The binder covers a surface made mostly of β-strands, with an exposed strand edge, a hydrophobic patch and a pair of acidic side chains. This surface belongs to an SH3 domain-containing protein from Betaproteobacteria, of which the sequence here may be a single domain.

Target sequence: MIVSIDFSLFSSPTKAYGNVTGDICIDGSVQVGDDVRILQPEEGDWFTGSLKVISISKIPGDSKLLIGLQDVVTRTPEDAARLCFRFKREIGWFCDVYD

Starting design, an 82-residue minibinder: RRALFELEVEDYSLVFYDDDDVEVTDHETGTTVTYDPDEARAALDPEQLRLYELFLDLRRDGRSGPLSKEEFAREIRRALRQ

Predicted complex (target, then binder):
Amino acid sequence: MIVSIDFSLFSSPTKAYGNVTGDICIDGSVQVGDDVRILQPEEGDWFTGSLKVISISKIPGDSKLLIGLQDVVTRTPEDAARLCFRFKREIGWFCDVYD
Amino acid sequence: RRALFELEVEDYSLVFYDDDDVEVTDHETGTTVTYDPDEARAALDPEQLRLYELFLDLRRDGRSGPLSKEEFAREIRRALRQ
């Protein structure tokens, strides 16, 4: 099924970098606690490419589920920018980068 | 009454209704209870109460135009992180 996802991206444990949103196809059903692969990891990457589902929301009358994934915390703003670029380029997701 | 928003997290689920009732399902016990606003303020734990009050604020804030689904989910998820 096609679901909407979102999560926050941090450039350090205390500094929010942006918010990532997009649609993804999930095979079968989804439950809180599931791991969702959102990106294929590159060799040597610290990011596994999977995030855990922390919430599932629905607005009645709209069949599309809204899935909140765990936030991604990078070590530097450069790593956060690189991930945003990959999400936009490889998947076509929207990255709302904060000031 | 009509359900306006449904939320599931690890430990519980919430259903918010158009008459300001809130339904809570505890995932450990499987118990579901529906509260009116006065009961909700007495019974909800601090996290659930924050989510309930956020929902009420978003409904009654007098904003022109509705929030997008993504904006609504983001606000709820932000509240859960606290």

The binder's first strand pairs with the target's backbone at I56 and K58, while its third helix lies across target I59, L66, D6 and D71. All structures and binding effects here are computed, and only experiments could confirm them. Each step mutates the binder and is compared with the best design so far.

Problem: What happens when R77V replaces a long, charged side chain in the third helix with a short, branched one?

Solution: Predicted affinity increases. The arginine forms salt bridges with target D6 and D71, hydrogen-bonds to N19 and rests against F7, I54 and G68. Valine trades all this for contact with target L66. Meanwhile, binder R78 picks up a salt bridge to D6 and R74 reaches L66, although binder K69 loses its bridge to D62. A compact side chain probably fits better here, with neighbouring arginines supplying the charge. R77V is carried forward.

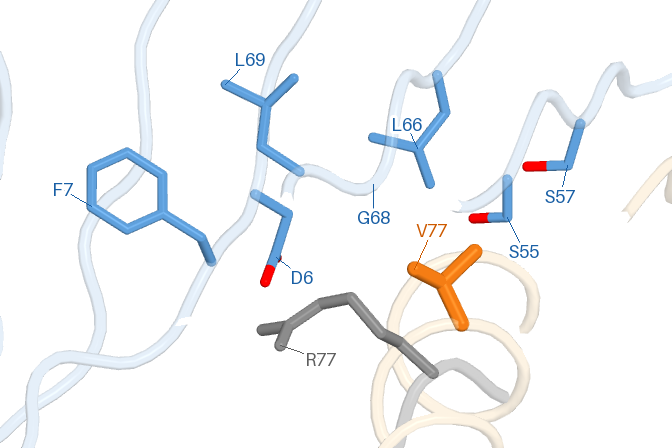
R77V (old side chain gray, new orange) among target residues (blue) including D6, F7 and L66. These views use one predicted model apiece and draw its polar contacts as dashes; a bond that most other predictions lack is treated as absent in the text.

Problem: How does the binder respond to A3S, in the opening loop, together with R74L in the third helix?

Solution: It is predicted to bind more weakly. Position 3 only grazes target P60 either way. Leucine at 74 touches target D6 and L66, but gives up arginine's salt bridge to D6 and its contact with T21. The lost charge pair is the likelier cause, though neither mutation is tested alone.

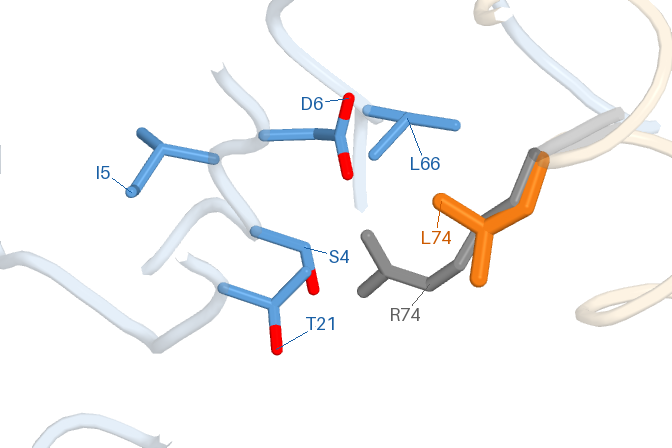
R74L with target D6, T21 and L66.

Problem: What if V77A shortens position 77 further?

Solution: The predicted effect is negative. Alanine loses valine's hold on target L66 and has no consistent partner. Binder R74 also leaves L66, and R78 loses its salt bridge to D6. A lone methyl group seems too small for the space.

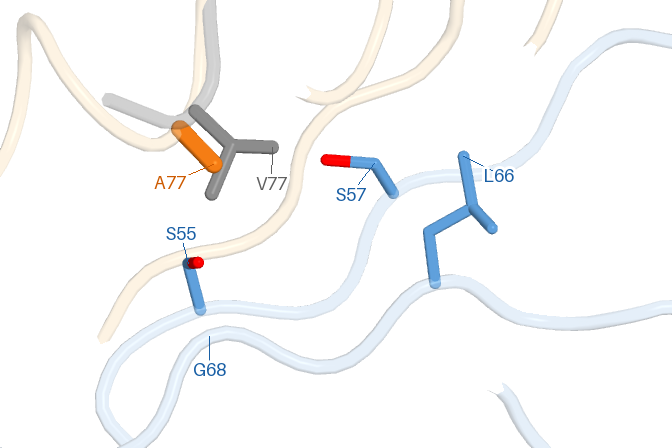
V77A with target S55, S57, L66 and G68.

Problem: What comes of combining F5V, in the first strand, with R74L?

Solution: Predicted affinity decreases sharply. The phenylalanine ring lies against target S57, whereas valine merely brushes K58 and P60. Leucine at 74 keeps only target L66, again losing the D6 salt bridge. The drop is larger than with A3S and R74L, which suggests that the ring matters, although the two losses may compound each other.

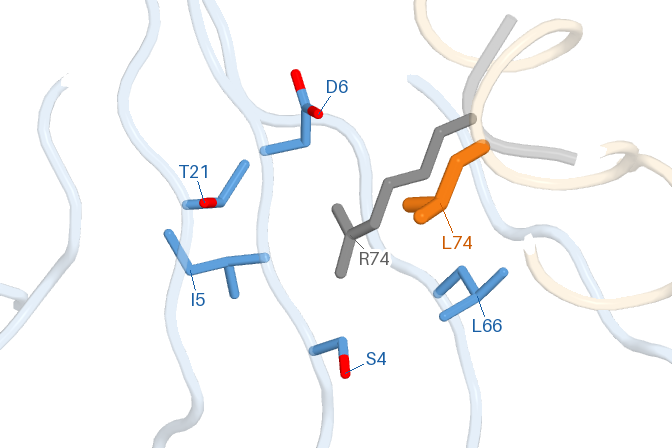
R74L with target I5, D6, T21 and L66.

Problem: Suppose F5Y adds a hydroxyl to that ring while L80I changes the far end of the third helix. What follows?

Solution: The design is predicted to bind more weakly. Tyrosine gains a hydrogen bond to target S57 and contact with I59, and position 80 still just skims S55. Binder R78 loses some contact with target D6. These changes offer no clear explanation, and the two mutations cannot be separated.

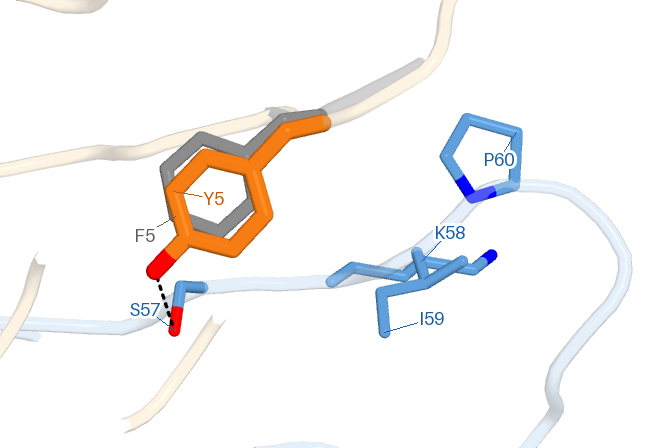
F5Y with target S57, K58, I59 and P60.

Problem: What does removing a charge from the third helix with K69Q do?

Solution: Predicted affinity holds steady. Both lysine and glutamine lean on target I59. The salt bridge to D62 has been absent since R77V, so the charge probably has little to contribute.

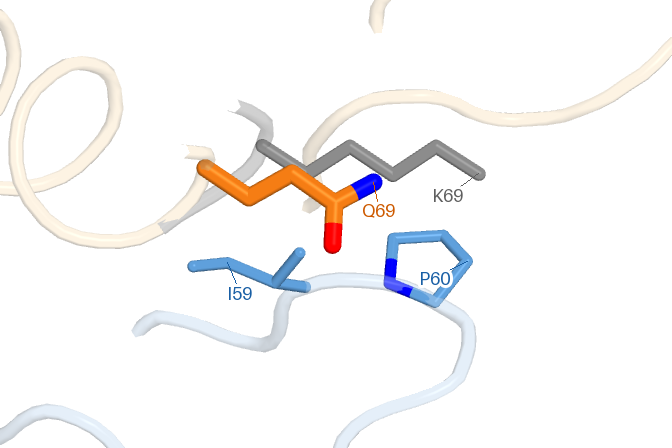
K69Q with target I59 and P60.

Problem: How does A73P, a proline within the third helix, affect binding?

Solution: The predicted effect is neutral. Proline keeps alanine's contact with target I59, while binder F5 gains K58 and binder L7 gains S57. Proline often strains a helix, but no net cost appears, and alanine stays.

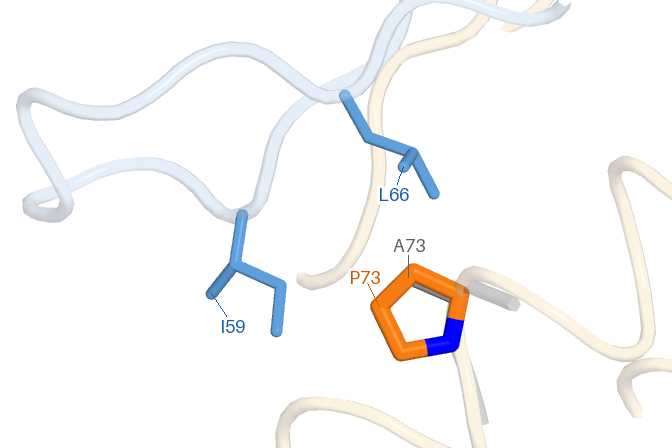
A73P with target I59 and L66.

Problem: What results from P66R, in a binder loop, together with I76M in the third helix?

Solution: The binder is predicted to bind more tightly. Neither position makes a lasting contact with the target, before or after. Elsewhere, binder F5 gains target K58, L7 gains S57 and R78 gains N19. The mutations may act indirectly, by adjusting how strand and helix sit, but the contacts do not establish this or single out either one. Both are carried forward.

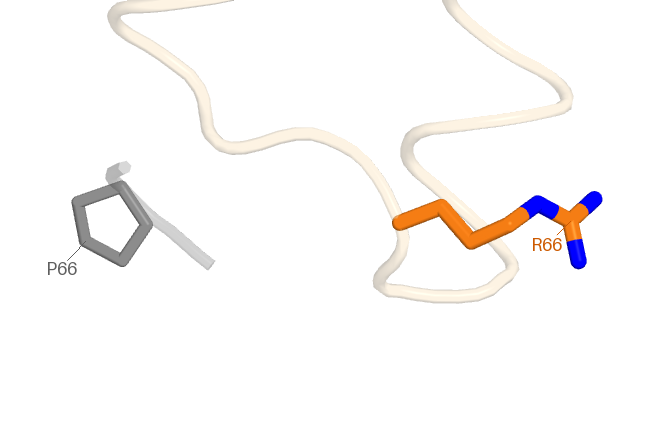
P66R, with the old binder laid onto the new pose and no target residue near enough to draw.

Problem: With those two mutations in place, what does V77A do?

Solution: Predicted affinity decreases. Contact with target L66 disappears again, and so do the contacts of binder F5 with K58, L7 with S57 and R78 with D6. Valine's bulk appears to help seat the wider interface.

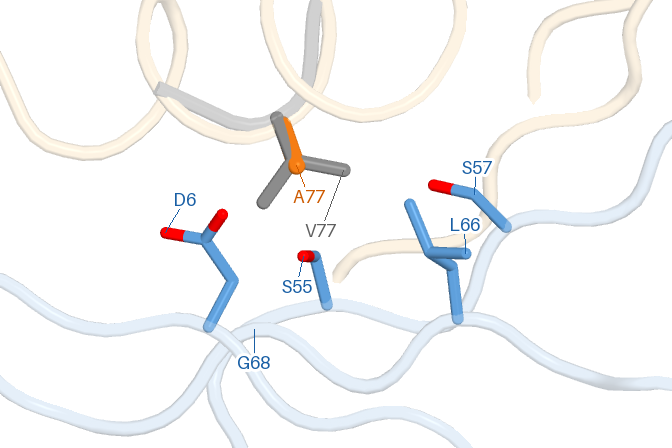
V77A with target D6, S57, L66 and G68.

Problem: What happens when E8M makes a first-strand residue hydrophobic?

Solution: There is no real change in predicted affinity. Methionine, like glutamate, touches target V32 and keeps the backbone hydrogen bond to I56, which needs no particular side chain. Binder R81 adds a hydrogen bond to the backbone of target D6, without evident benefit.

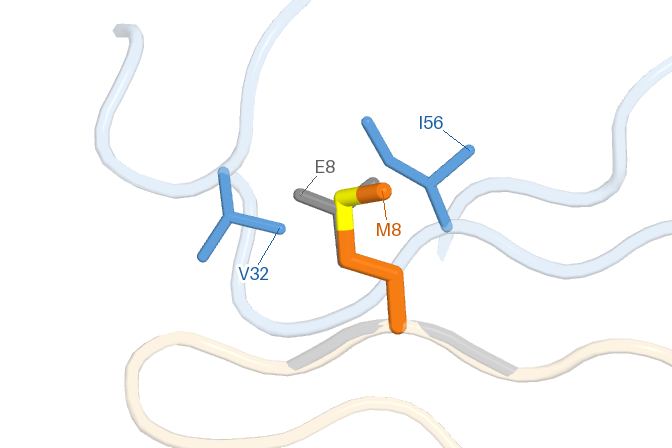
E8M with target V32 and I56.

Problem: How does A73P fare alongside P66R and I76M?

Solution: Its predicted effect is negligible. Position 73 still meets target I59, and binder E6 adds contact with K58. Binder R81 swaps a hydrogen bond to target S8 for one to the backbone of D6, apparently an even exchange.

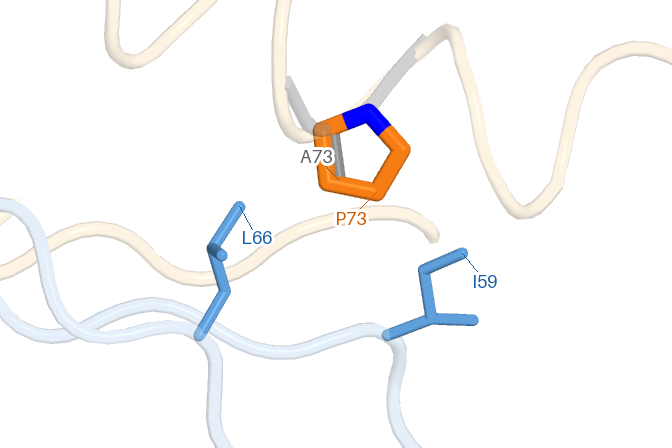
A73P with target I59 and L66.

Problem: And what does K69Q do in this background?

Solution: The design is predicted to bind about as tightly. Contact with target I59 persists, presumably through the methylene groups that both side chains offer.

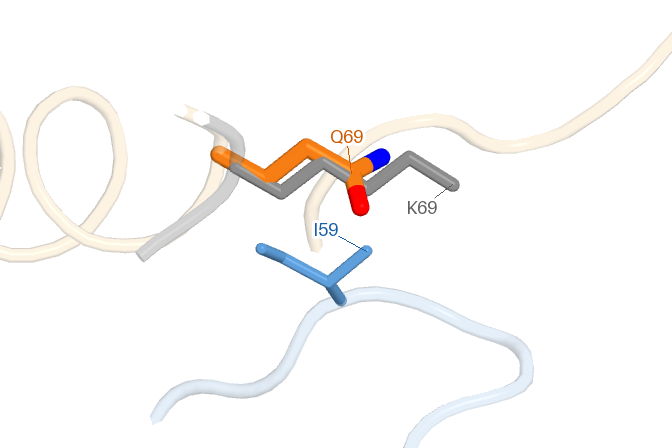
K69Q with target I59.

Problem: What if K69Q and V77A come together?

Solution: The predicted effect is negative. Glutamine keeps target I59, but alanine hardly reaches L66. Binder R74 loses a hydrogen bond to the backbone of target I5, and R78 loses packing against D6 and N19, though R81 gains a bond to the D6 backbone. Since K69Q alone is neutral and V77A alone is unfavorable, the alanine probably accounts for the loss.

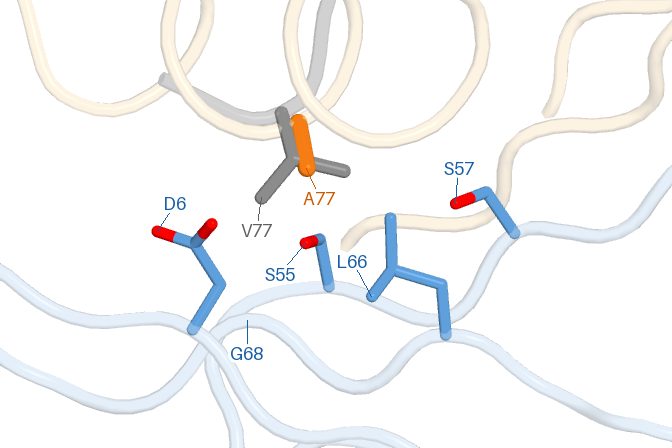
V77A with target D6, S57, L66 and G68.

Problem: What is the effect of trimming a first-strand leucine with L4V?

Solution: Predicted affinity stays much the same. Both side chains only brush target I59 and P60, so there is little packing to lose.

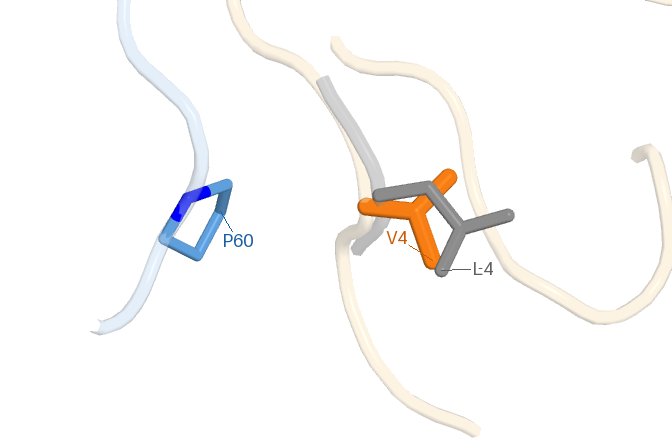
L4V with target P60.

Problem: What happens when V77T exchanges one of valine's methyl groups for a hydroxyl?

Solution: The predicted effect is neutral. Firm contact with target L66 gives way to light touches on D6, S55, S57, L66 and G68. Threonine shares valine's branched shape, so size and shape seem to count for more here than strict hydrophobicity. Valine stays.

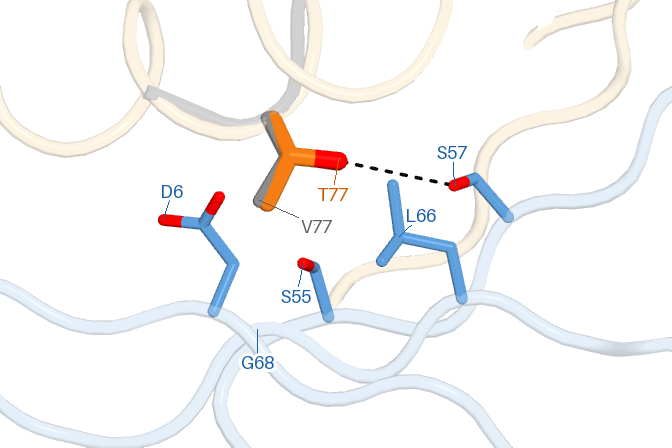
V77T with target D6, S55, S57, L66 and G68.

Problem: What does E6Y, an aromatic ring in the first strand, bring about?

Solution: Predicted affinity is essentially unchanged. The backbone hydrogen bond to target K58 survives, while contact with P60 goes. Binder L7 leaves target S57, R78 leaves N19, and R81 trades S8 for the backbone of D6. As at position 8, the main chain seems to do the important work.

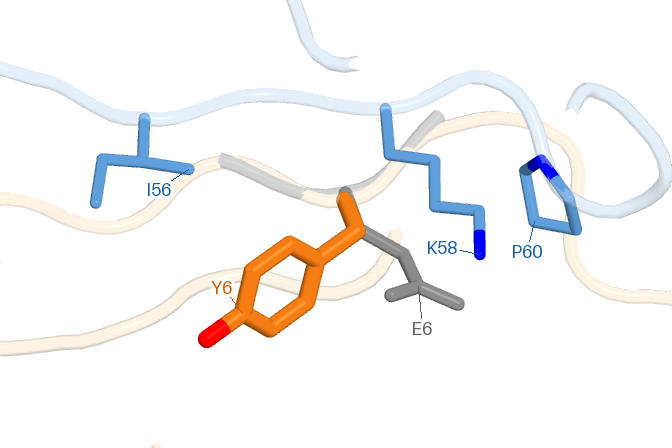
E6Y with target I56, K58 and P60.

Problem: What if L4Q makes position 4 polar?

Solution: The binder is predicted to bind about as well. Glutamine, like leucine and valine, stays at the fringe of target I59 and P60, where its chemistry appears to matter little.

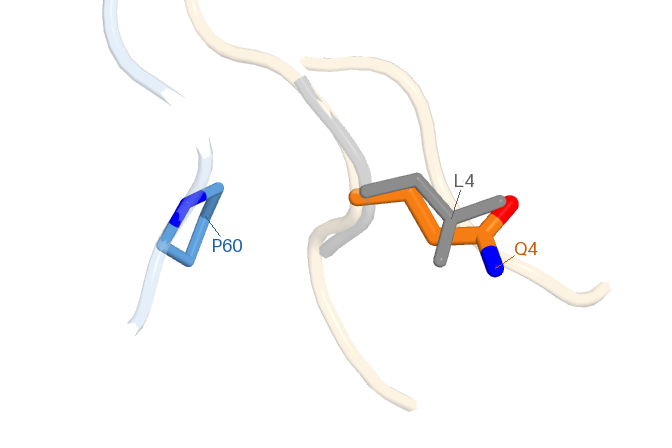
L4Q with target P60.

Problem: What follows from shrinking two side chains, with E10A in a loop and L80G in the third helix?

Solution: The net predicted effect is neutral. Position 10 scarcely meets target V32 and I54 either way, and the same goes for position 80 and S55. Binder A3, F5 and V77 gain target P60, I59 and D6 respectively, while L7, R74 and R78 lose packing on S57, L66 and D6. The shifts seem to balance.

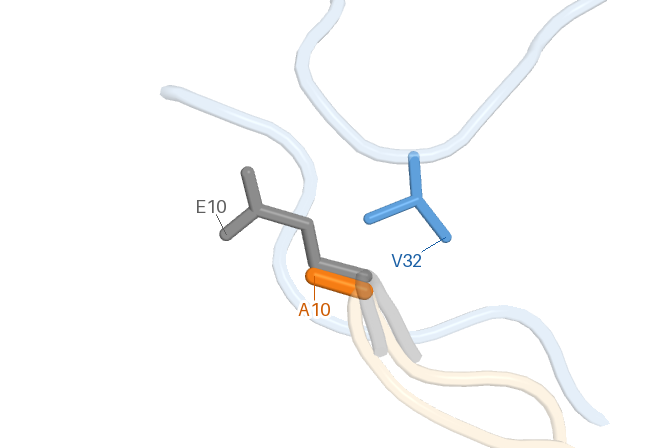
E10A with target V32.

Problem: How does the pairing of A73P and L80G turn out?

Solution: Predicted affinity hardly moves. Proline keeps target I59, and glycine lies loosely by I54 and S55. Binder A3, F5 and V77 make the same gains as in the previous step, while F5 loses K58, L7 loses S57 and K69 loses I59. Contacts are redistributed without apparent advantage, so neither mutation is kept.

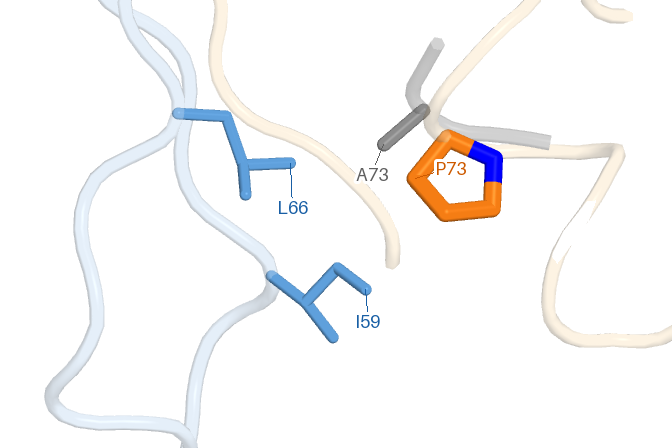
A73P with target I59 and L66.

The best design overall carries R77V, P66R and I76M. It has a confidently modelled interface and is predicted to bind much more tightly than the starting design.

Final sequence: RRALFELEVEDYSLVFYDDDDVEVTDHETGTTVTYDPDEARAALDPEQLRLYELFLDLRRDGRSGRLSKEEFAREMVRALRQ

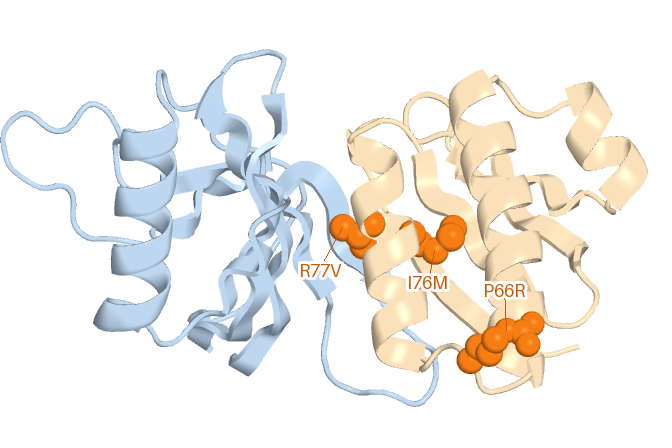
The final complex, with the target pale blue, the binder pale orange and the side chains that differ from the start as orange spheres.

Against this target, the predictions favor a strand that pairs with target I56 and K58 through the backbone of binder positions 8 and 6, where the side chains can vary. Phenylalanine at binder position 5 lies over target S57 and K58, and is worth keeping, since both designs that replace it fare worse, albeit with a second mutation present.

Along the helix, the predictions favor a compact, branched residue at 77, valine or threonine, facing target L66; alanine and arginine are best avoided there. Binder R74, R78 and R81 supply positive charge to target D6, with R81 also reaching D71, and both designs with leucine at 74 lose predicted affinity. Positions 69 and 73 cover target I59 and accept glutamine and proline respectively, while peripheral position 4 is also tolerant. Away from the interface, R66 and M76 are favored as a pair, though their separate contributions remain unknown.